# Designing a minibinder against an archaeal UPF0248 protein

The target is the archaeal UPF0248 protein CBNPKNJC_00002, or possibly one domain of it. Its binding site combines a helical stretch with nearby loop and strand residues. All structures and binding effects described here are computed, not measured.

Target sequence: MKVREILNKVKWDERMDSDQLEVVYLHRGAPDDLKKIYGREIVNIGTSFLSLKAEGAEIPYHRIVKILYEGEVLFERKK

Starting minibinder, 71 residues: QSLYERRGRLVRELNRIIKENPERAKEILSGKSIRQYIRLVKGEPRSDEELRQHINELESMIGYIESELAQ

This is the structural model for those sequences.
């Protein structure tokens, strides 16, 4: 399942809780250069990036390395 | 093409997909997604910012429904 498909499913599927969605992405300067956000922080799911409530923050999908839902890995980028 | 016209086309596309797949759309659009569908289709965005947000959400919802239909 592709990143955007997972994000859209969590957003629109009534059975899913966005507070259980975790997105891990590359972020220089963070511990291990990774940063984690939760689904509640996402404002917009664009064609090639997601937008966060933090002003101006946009994450291109290619920088996303892992997505978890209820602690279960749904997407993991291979090196 | 204006934001208003783009929104209108997305609403028509969404409704067309639902009309062509009524049993699957009923399964797919339930709970929070049906409430959001009603808001996006029946709502009256009052600013360009609201209009852009509706457009983004309509595109996302169309993508979601199309992905669910392909399964």
């Amino acid at each position: 399942m592709k990143v955007r498909e997972i994000l859209n499913k969590v957003k629109w599927d009534e059975r899913m809780d966005s507070d259980q969605l975790e997105v891990v992405y590359l972020h220089r300067g963070a511990p291990d250069d990774l940063k984690k956000i939760y689904g509640r922080e996402i404002v917009n799911i664009g064609t090639s990036f997601l937008s966060l409530k933090a002003e101006g923050a946009e994450i291109p999908y290619h920088r996303i390395v892992k997505i978890l839902y209820e602690g279960e890995v749904l997407f993991e980028r291979k090196k | 093409q204006s934001l208003y016209e783009r929104r209108g086309r997305l609403v028509r596309e969404l409704n067309r997909i639902i009309k062509e797949n009524p049993e699957r759309a009923k399964e797919i659009l339930s709970g929070k997604s049906i409430r959001q569908y009603i808001r996006l289709v029946k709502g009256e965005p009052r600013s360009d910012e609201e209009l852009r947000q509706h457009i983004n959400e309509l595109e996302s919802m169309i993508g979601y429904i199309e992905s669910e239909l392909a399964q």

The target's site includes Arg4, Glu5 and Asn8 through Trp12 in helix, Asp13, Glu14 and Met16 in loops, and Asn44 and Ile45 in a strand. The binder faces it with helices 3 and 4 and the loop before helix 3. Every change is made to the binder and judged against the working design, the best so far.

## Ser33Arg/Asn56Glu/Glu59Pro/Tyr64Met

How does Ser33Arg/Asn56Glu/Glu59Pro/Tyr64Met fare? It ranks worse, with no reliable placement on the target. Originally, Ser33 and Tyr64 touch target Trp12, Asn56 meets target Asn44, and Glu59 grazes target Arg4. Proline may also distort helix 4, but no single change can be blamed.

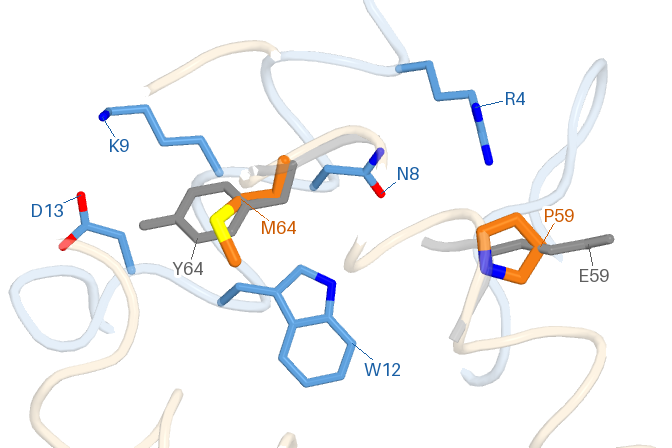
Tyr64Met and Glu59Pro, laid onto the earlier pose near target Arg4, Asn8, Lys9 and Trp12, with old side chains gray, new ones orange and target residues blue. Throughout, dashed lines are the polar contacts of just the one model drawn; the discussion ignores those that don't recur across predictions.

## Ser33Arg/Glu68Lys

What does Ser33Arg/Glu68Lys do? It is predicted to impair binding, and the pose becomes uncertain. Arginine may crowd target Trp12, while lysine replaces Glu68's salt bridge to target Lys9 with a potentially repulsive charge.

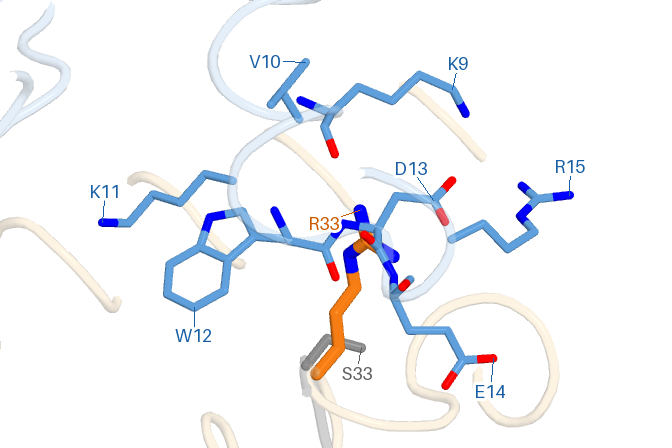
Ser33Arg, laid onto the earlier pose near target Trp12, Asp13 and Glu14.

## Ser30Gly/Gly31Ser/Glu57Asp/Ser60Ala

Where does Ser30Gly/Gly31Ser/Glu57Asp/Ser60Ala rank? It ranks worse and has no dependable pose. The loop changes alter the backbone beside target Glu14, and aspartate shortens a side chain touching target Trp12. Alanine lacks the hydroxyl with which Ser60 can hydrogen-bond to target Asn8 and Trp12. These effects cannot be separated.

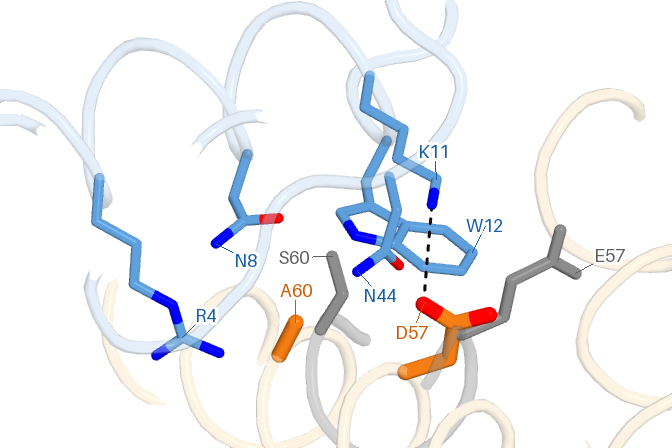
Ser60Ala and Glu57Asp near target Asn8, Lys11 and Trp12.

## Tyr64Trp/Glu68Asn

What follows from Tyr64Trp/Glu68Asn? The variant is a poorer predicted binder, with an unsettled position. Tyr64, on helix 4, lies against target Asn8, Lys9 and Trp12, where a larger ring may fit badly. Asparagine also removes the charge that pairs with target Lys9.

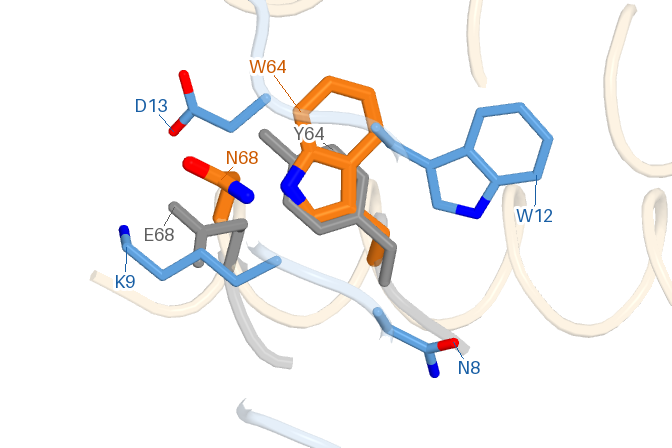
Tyr64Trp and Glu68Asn near target Asn8, Lys9 and Trp12.

## Gly31Arg

How does Gly31Arg compare? It is predicted to diminish binding, and no trustworthy complex emerges. Gly31's backbone hydrogen-bonds to target Glu14. Although arginine could attract that acid, the loop may need a backbone shape that glycine adopts more easily.

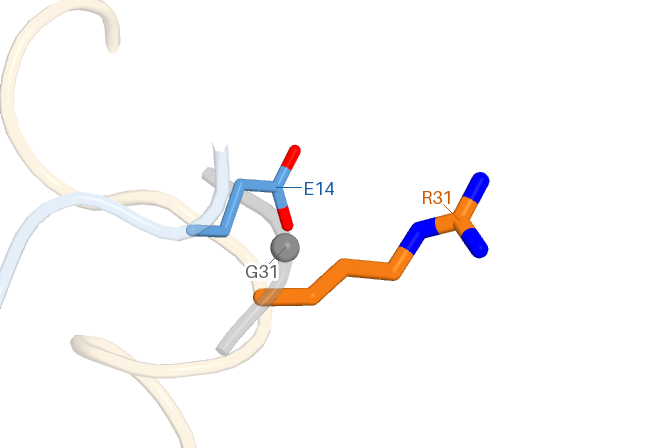
Gly31Arg beside target Glu14.

## Gly31His/Lys32Asn/Glu57Leu/Glu68Tyr

What about Gly31His/Lys32Asn/Glu57Leu/Glu68Tyr? It ranks worse, without a credible pose. Lys32, on helix 3, hydrogen-bonds to the backbone of target Val10 and Met16, which asparagine may be too short to reach. The loop glycine and both acids go too, so the cause is unresolved.

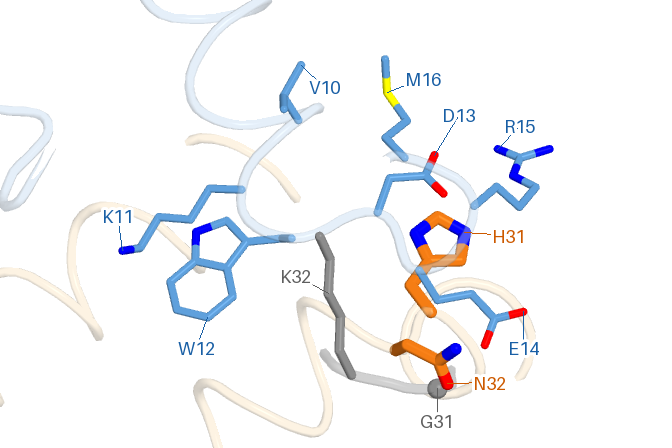
Lys32Asn and Gly31His, laid onto the earlier pose near target Val10, Trp12, Glu14 and Met16.

## Glu57Arg

What is the effect of Glu57Arg? The variant is expected to be a weaker binder, and its placement is doubtful. Glu57, on helix 4, rests against target Trp12. Target Lys11 is nearby and plausibly repels a positive replacement.

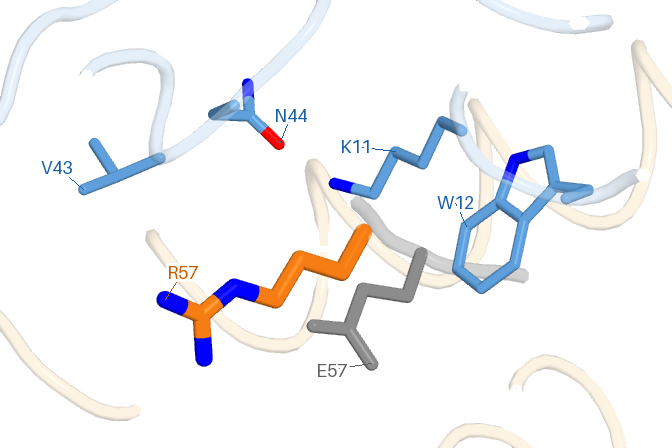
Glu57Arg near target Lys11, Trp12 and Asn44.

## Tyr64Leu/Ser67His

How does Tyr64Leu/Ser67His turn out? It is predicted to impair binding and yields no reliable pose. Leucine removes the ring beside target Trp12, while histidine adds bulk where Ser67 only brushes target Glu5. Either could contribute.

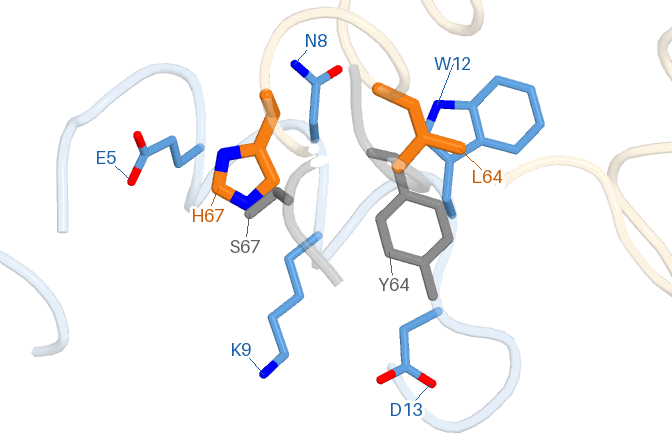
Tyr64Leu and Ser67His near target Glu5, Lys9 and Trp12.

## Tyr64Ile

Where does Tyr64Ile stand? It ranks worse, and the model cannot place it confidently. Isoleucine is hydrophobic, but probably cannot match the fit of tyrosine's flat, hydroxyl-tipped ring against target Asn8, Lys9 and Trp12.

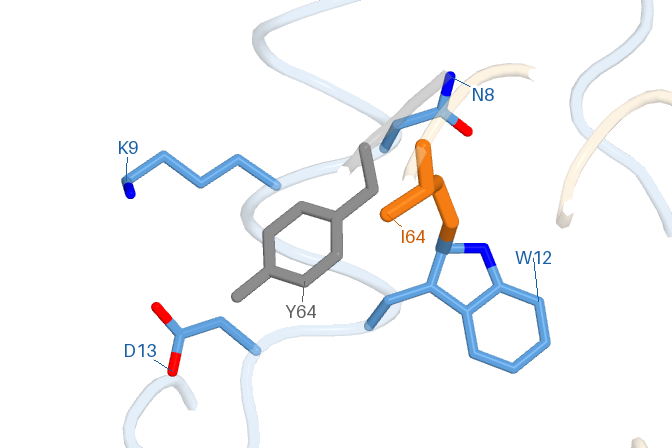
Tyr64Ile near target Asn8, Lys9 and Trp12.

## Ser33Gly/Glu57Arg

What happens with Ser33Gly/Glu57Arg? It is a poorer predicted binder, with an uncertain pose. Glycine removes the serine side chain beside target Trp12 and may loosen helix 3. Glu57Arg already ranks worse alone, so glycine's share is unknown.

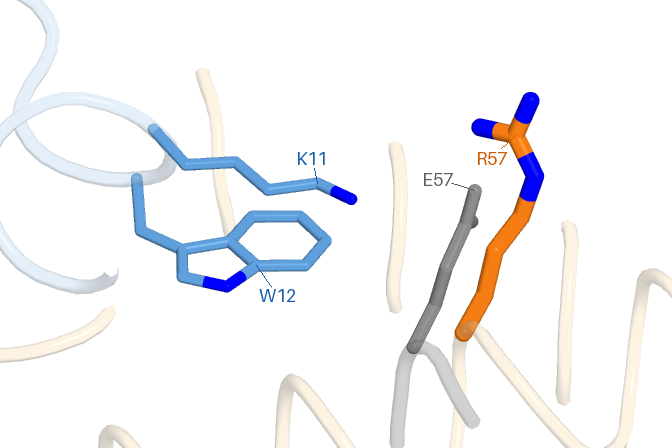
Glu57Arg beside target Lys11 and Trp12.

## Gln36Ala

How does Gln36Ala fare? It is predicted to improve binding and enters the working design. Like glutamine, alanine touches target Trp12 from helix 3, and binder Glu59 gains a backbone hydrogen bond with target Arg4. The small, helix-friendly residue may let the partners settle together more closely.

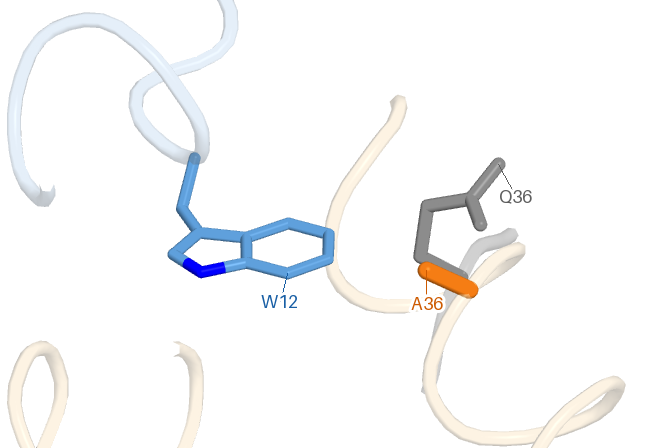
Gln36Ala beside target Trp12.

## Tyr64Phe

What does Tyr64Phe do? It is predicted to diminish binding. The ring keeps its contacts with target Asn8, Lys9 and Trp12 and adds Asp13. However, binder Lys32 and Ser60 lose their packing against target Asp13 and Trp12, respectively, and binder Glu68 approaches the like-charged Asp13. Tyrosine's hydroxyl may help keep the interface aligned.

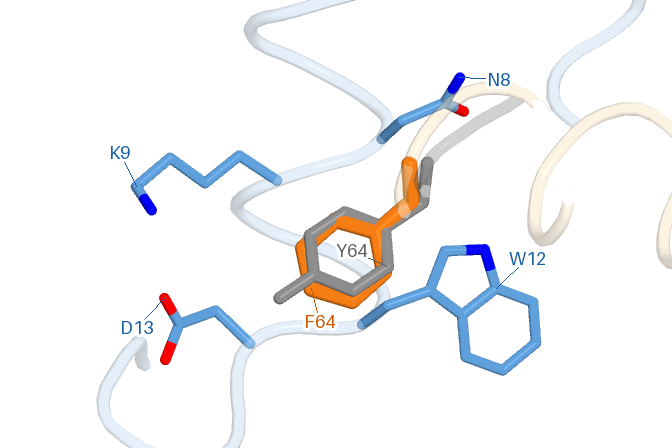
Tyr64Phe near target Asn8, Lys9, Trp12 and Asp13.

## Glu57Asp

What is the effect of Glu57Asp? The variant is expected to be a stronger binder and becomes the working design. Aspartate keeps the contact with target Trp12 and adds a salt bridge to target Lys11, apparently because the shorter side chain positions its charge better. Binder Gln53 gains a hydrogen bond to target Asn44, and Tyr64 reaches target Asp13. Its earlier companion changes, or the absence of Ala36, may have masked this benefit.

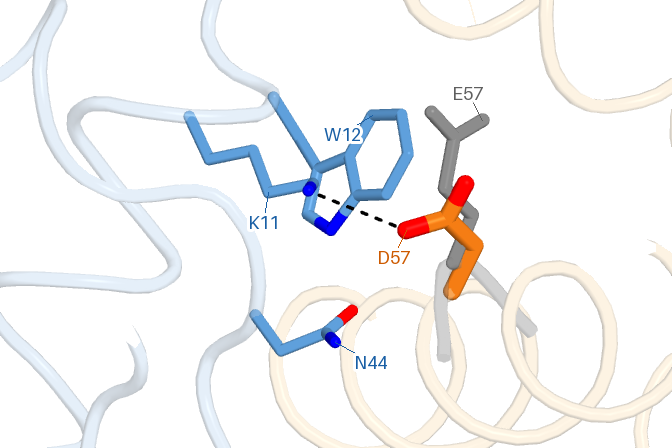
Glu57Asp near target Lys11, Trp12 and Asn44.

## Lys26Ser/Ser67Val

Where does Lys26Ser/Ser67Val rank? It ranks better, and both changes are kept. Valine on helix 4 nestles against target Glu5, which serine only grazes, perhaps covering the nonpolar part of that side chain. Position 26, on helix 2, makes no lasting target contact either way. Valine offers the visible explanation, but is not tested alone.

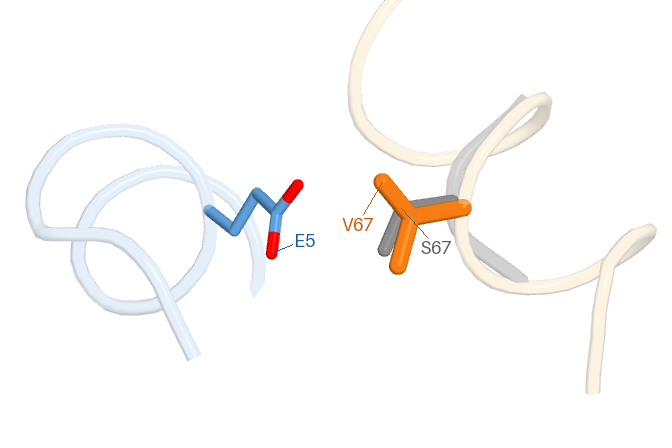
Ser67Val beside target Glu5.

## Ser60Met

How does Ser60Met compare? It is a poorer predicted binder. Methionine spreads across target Arg4, Asn8, Lys11, Trp12, Gly46 and Thr47, and binder Asn56 gains a hydrogen bond to target Thr47's backbone. Yet serine's side-chain hydrogen bonds to target Asn8 and Trp12 disappear. So do binder Gly31's bond to target Glu14 and Lys32's bonds to the backbone of target Asp13 and Met16. The extra bulk seems to shift the binder at the expense of polar contacts.

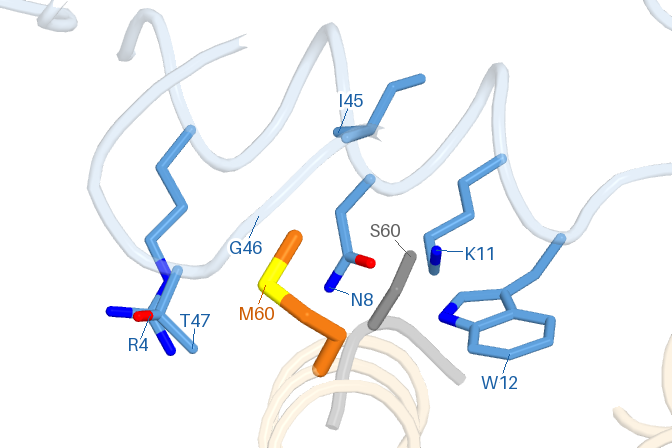
Ser60Met among target Arg4, Asn8, Lys11, Trp12, Gly46 and Thr47.

## Lys32Leu/Asp57Tyr/Ser60Thr/Tyr64Leu

What follows from Lys32Leu/Asp57Tyr/Ser60Thr/Tyr64Leu? It ranks far worse, with no convincing pose. All four original residues touch target Trp12. Leucine cannot reproduce Lys32's hydrogen bonds to the target backbone, and tyrosine cannot form Asp57's salt bridge. Position 60 also gains a branch and position 64 loses its ring, so the damage may be shared.

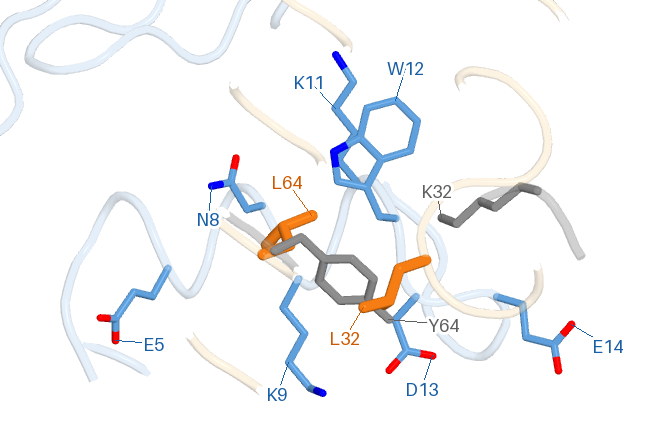
Lys32Leu and Tyr64Leu, laid onto the earlier pose near target Lys9, Trp12, Asp13 and Glu14.

## Ile28Phe/Ser30Ile/Leu51Arg/Gly63Ala

What about Ile28Phe/Ser30Ile/Leu51Arg/Gly63Ala? It is predicted to boost binding, and all four changes join the working design. In the loop, Ile30 rests against target Glu14, which serine only skims. Ala63 lightly touches target Arg4 as well as Asn8 and may steady helix 4. Positions 28 and 51 have no persistent target contact. The backbone hydrogen bond to target Glu14 passes from binder Gly31 to Lys32, while those from Glu59 to target Arg4 and Ser60 to target Asn8 are lost. This mixed exchange does not single out a cause.

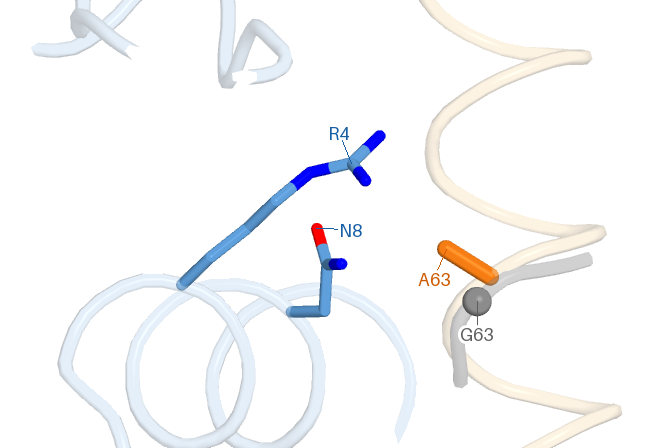
Gly63Ala near target Arg4 and Asn8.

## Ala63Asn/Tyr64Glu

How does Ala63Asn/Tyr64Glu turn out? It is expected to be a much weaker binder, and its pose is unreliable. Glutamate replaces the ring against target Trp12 with a negative charge near target Asp13. Asparagine, beside target Arg4 and Asn8, favors helices less than alanine does. Both may matter.

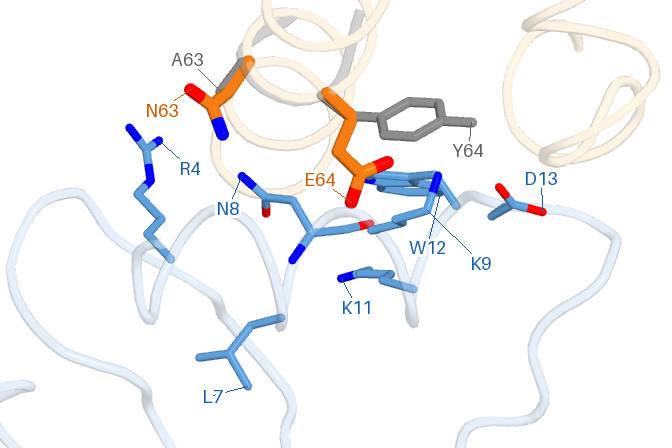
Tyr64Glu and Ala63Asn, laid onto the earlier pose near target Arg4, Asn8, Trp12 and Asp13.

## Ala36Ile

What does Ala36Ile do? It ranks far worse. Isoleucine still touches target Trp12, but binder Lys32 loses its packing against target Asp13. That alone hardly explains so large a drop. Since alanine also outranks glutamine here, limited space is a plausible reason.

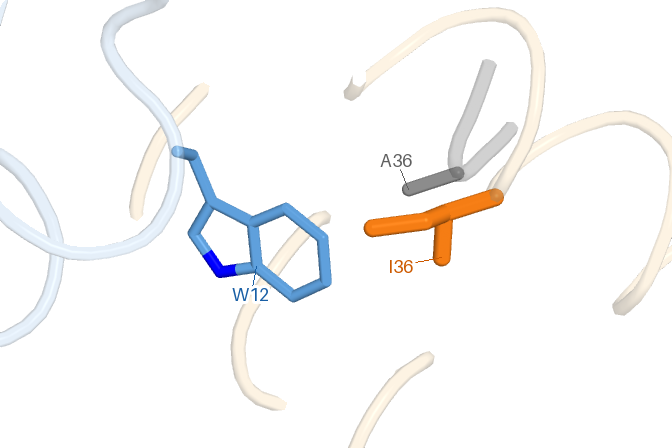
Ala36Ile beside target Trp12.

## The resulting design

The best design carries Lys26Ser/Ile28Phe/Ser30Ile/Gln36Ala/Leu51Arg/Glu57Asp/Gly63Ala/Ser67Val. It ranks far better than the start, and its predicted interface is confident.

Final sequence: QSLYERRGRLVRELNRIIKENPERASEFLIGKSIRAYIRLVKGEPRSDEERRQHINDLESMIAYIEVELAQ

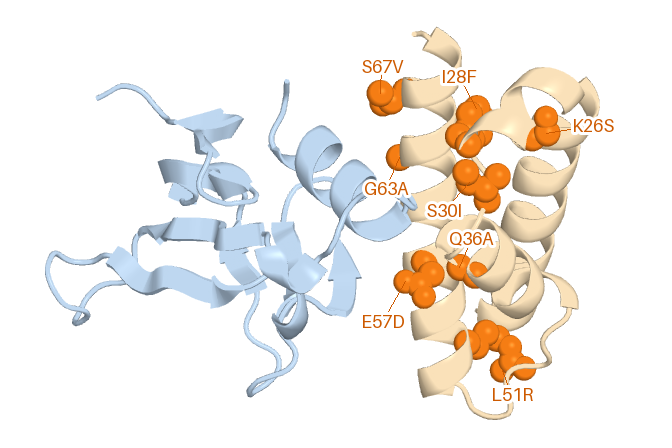
The whole final complex, with the target pale blue, the binder pale orange and side chains that differ from the start as orange spheres.

## What this target wants

The predictions favor surrounding target Trp12 with binder positions 32, 36, 57, 60, 61 and 64. They prefer a small alanine at 36, a short acid at 57 to pair with target Lys11, a hydrogen-bonding serine at 60 and tyrosine at 64, where even phenylalanine ranks worse. Lys32 reaches the backbone of target Val10, Lys11, Asp13 and Met16, though it is never changed alone, and Met61 is never varied.

At the edges, the favored design keeps Gly31 in the loop, Asn56 against target Asn44 and Glu68 paired with target Lys9. It adds nonpolar Ile30 and Val67 against target Glu14 and Glu5, although their support comes only from combined changes.

The predictions argue against bulk at 36 or 60, arginine at 31 or 57, and replacing Tyr64. They give no reason to trade the polar bonds around target Trp12 for a broader contact surface.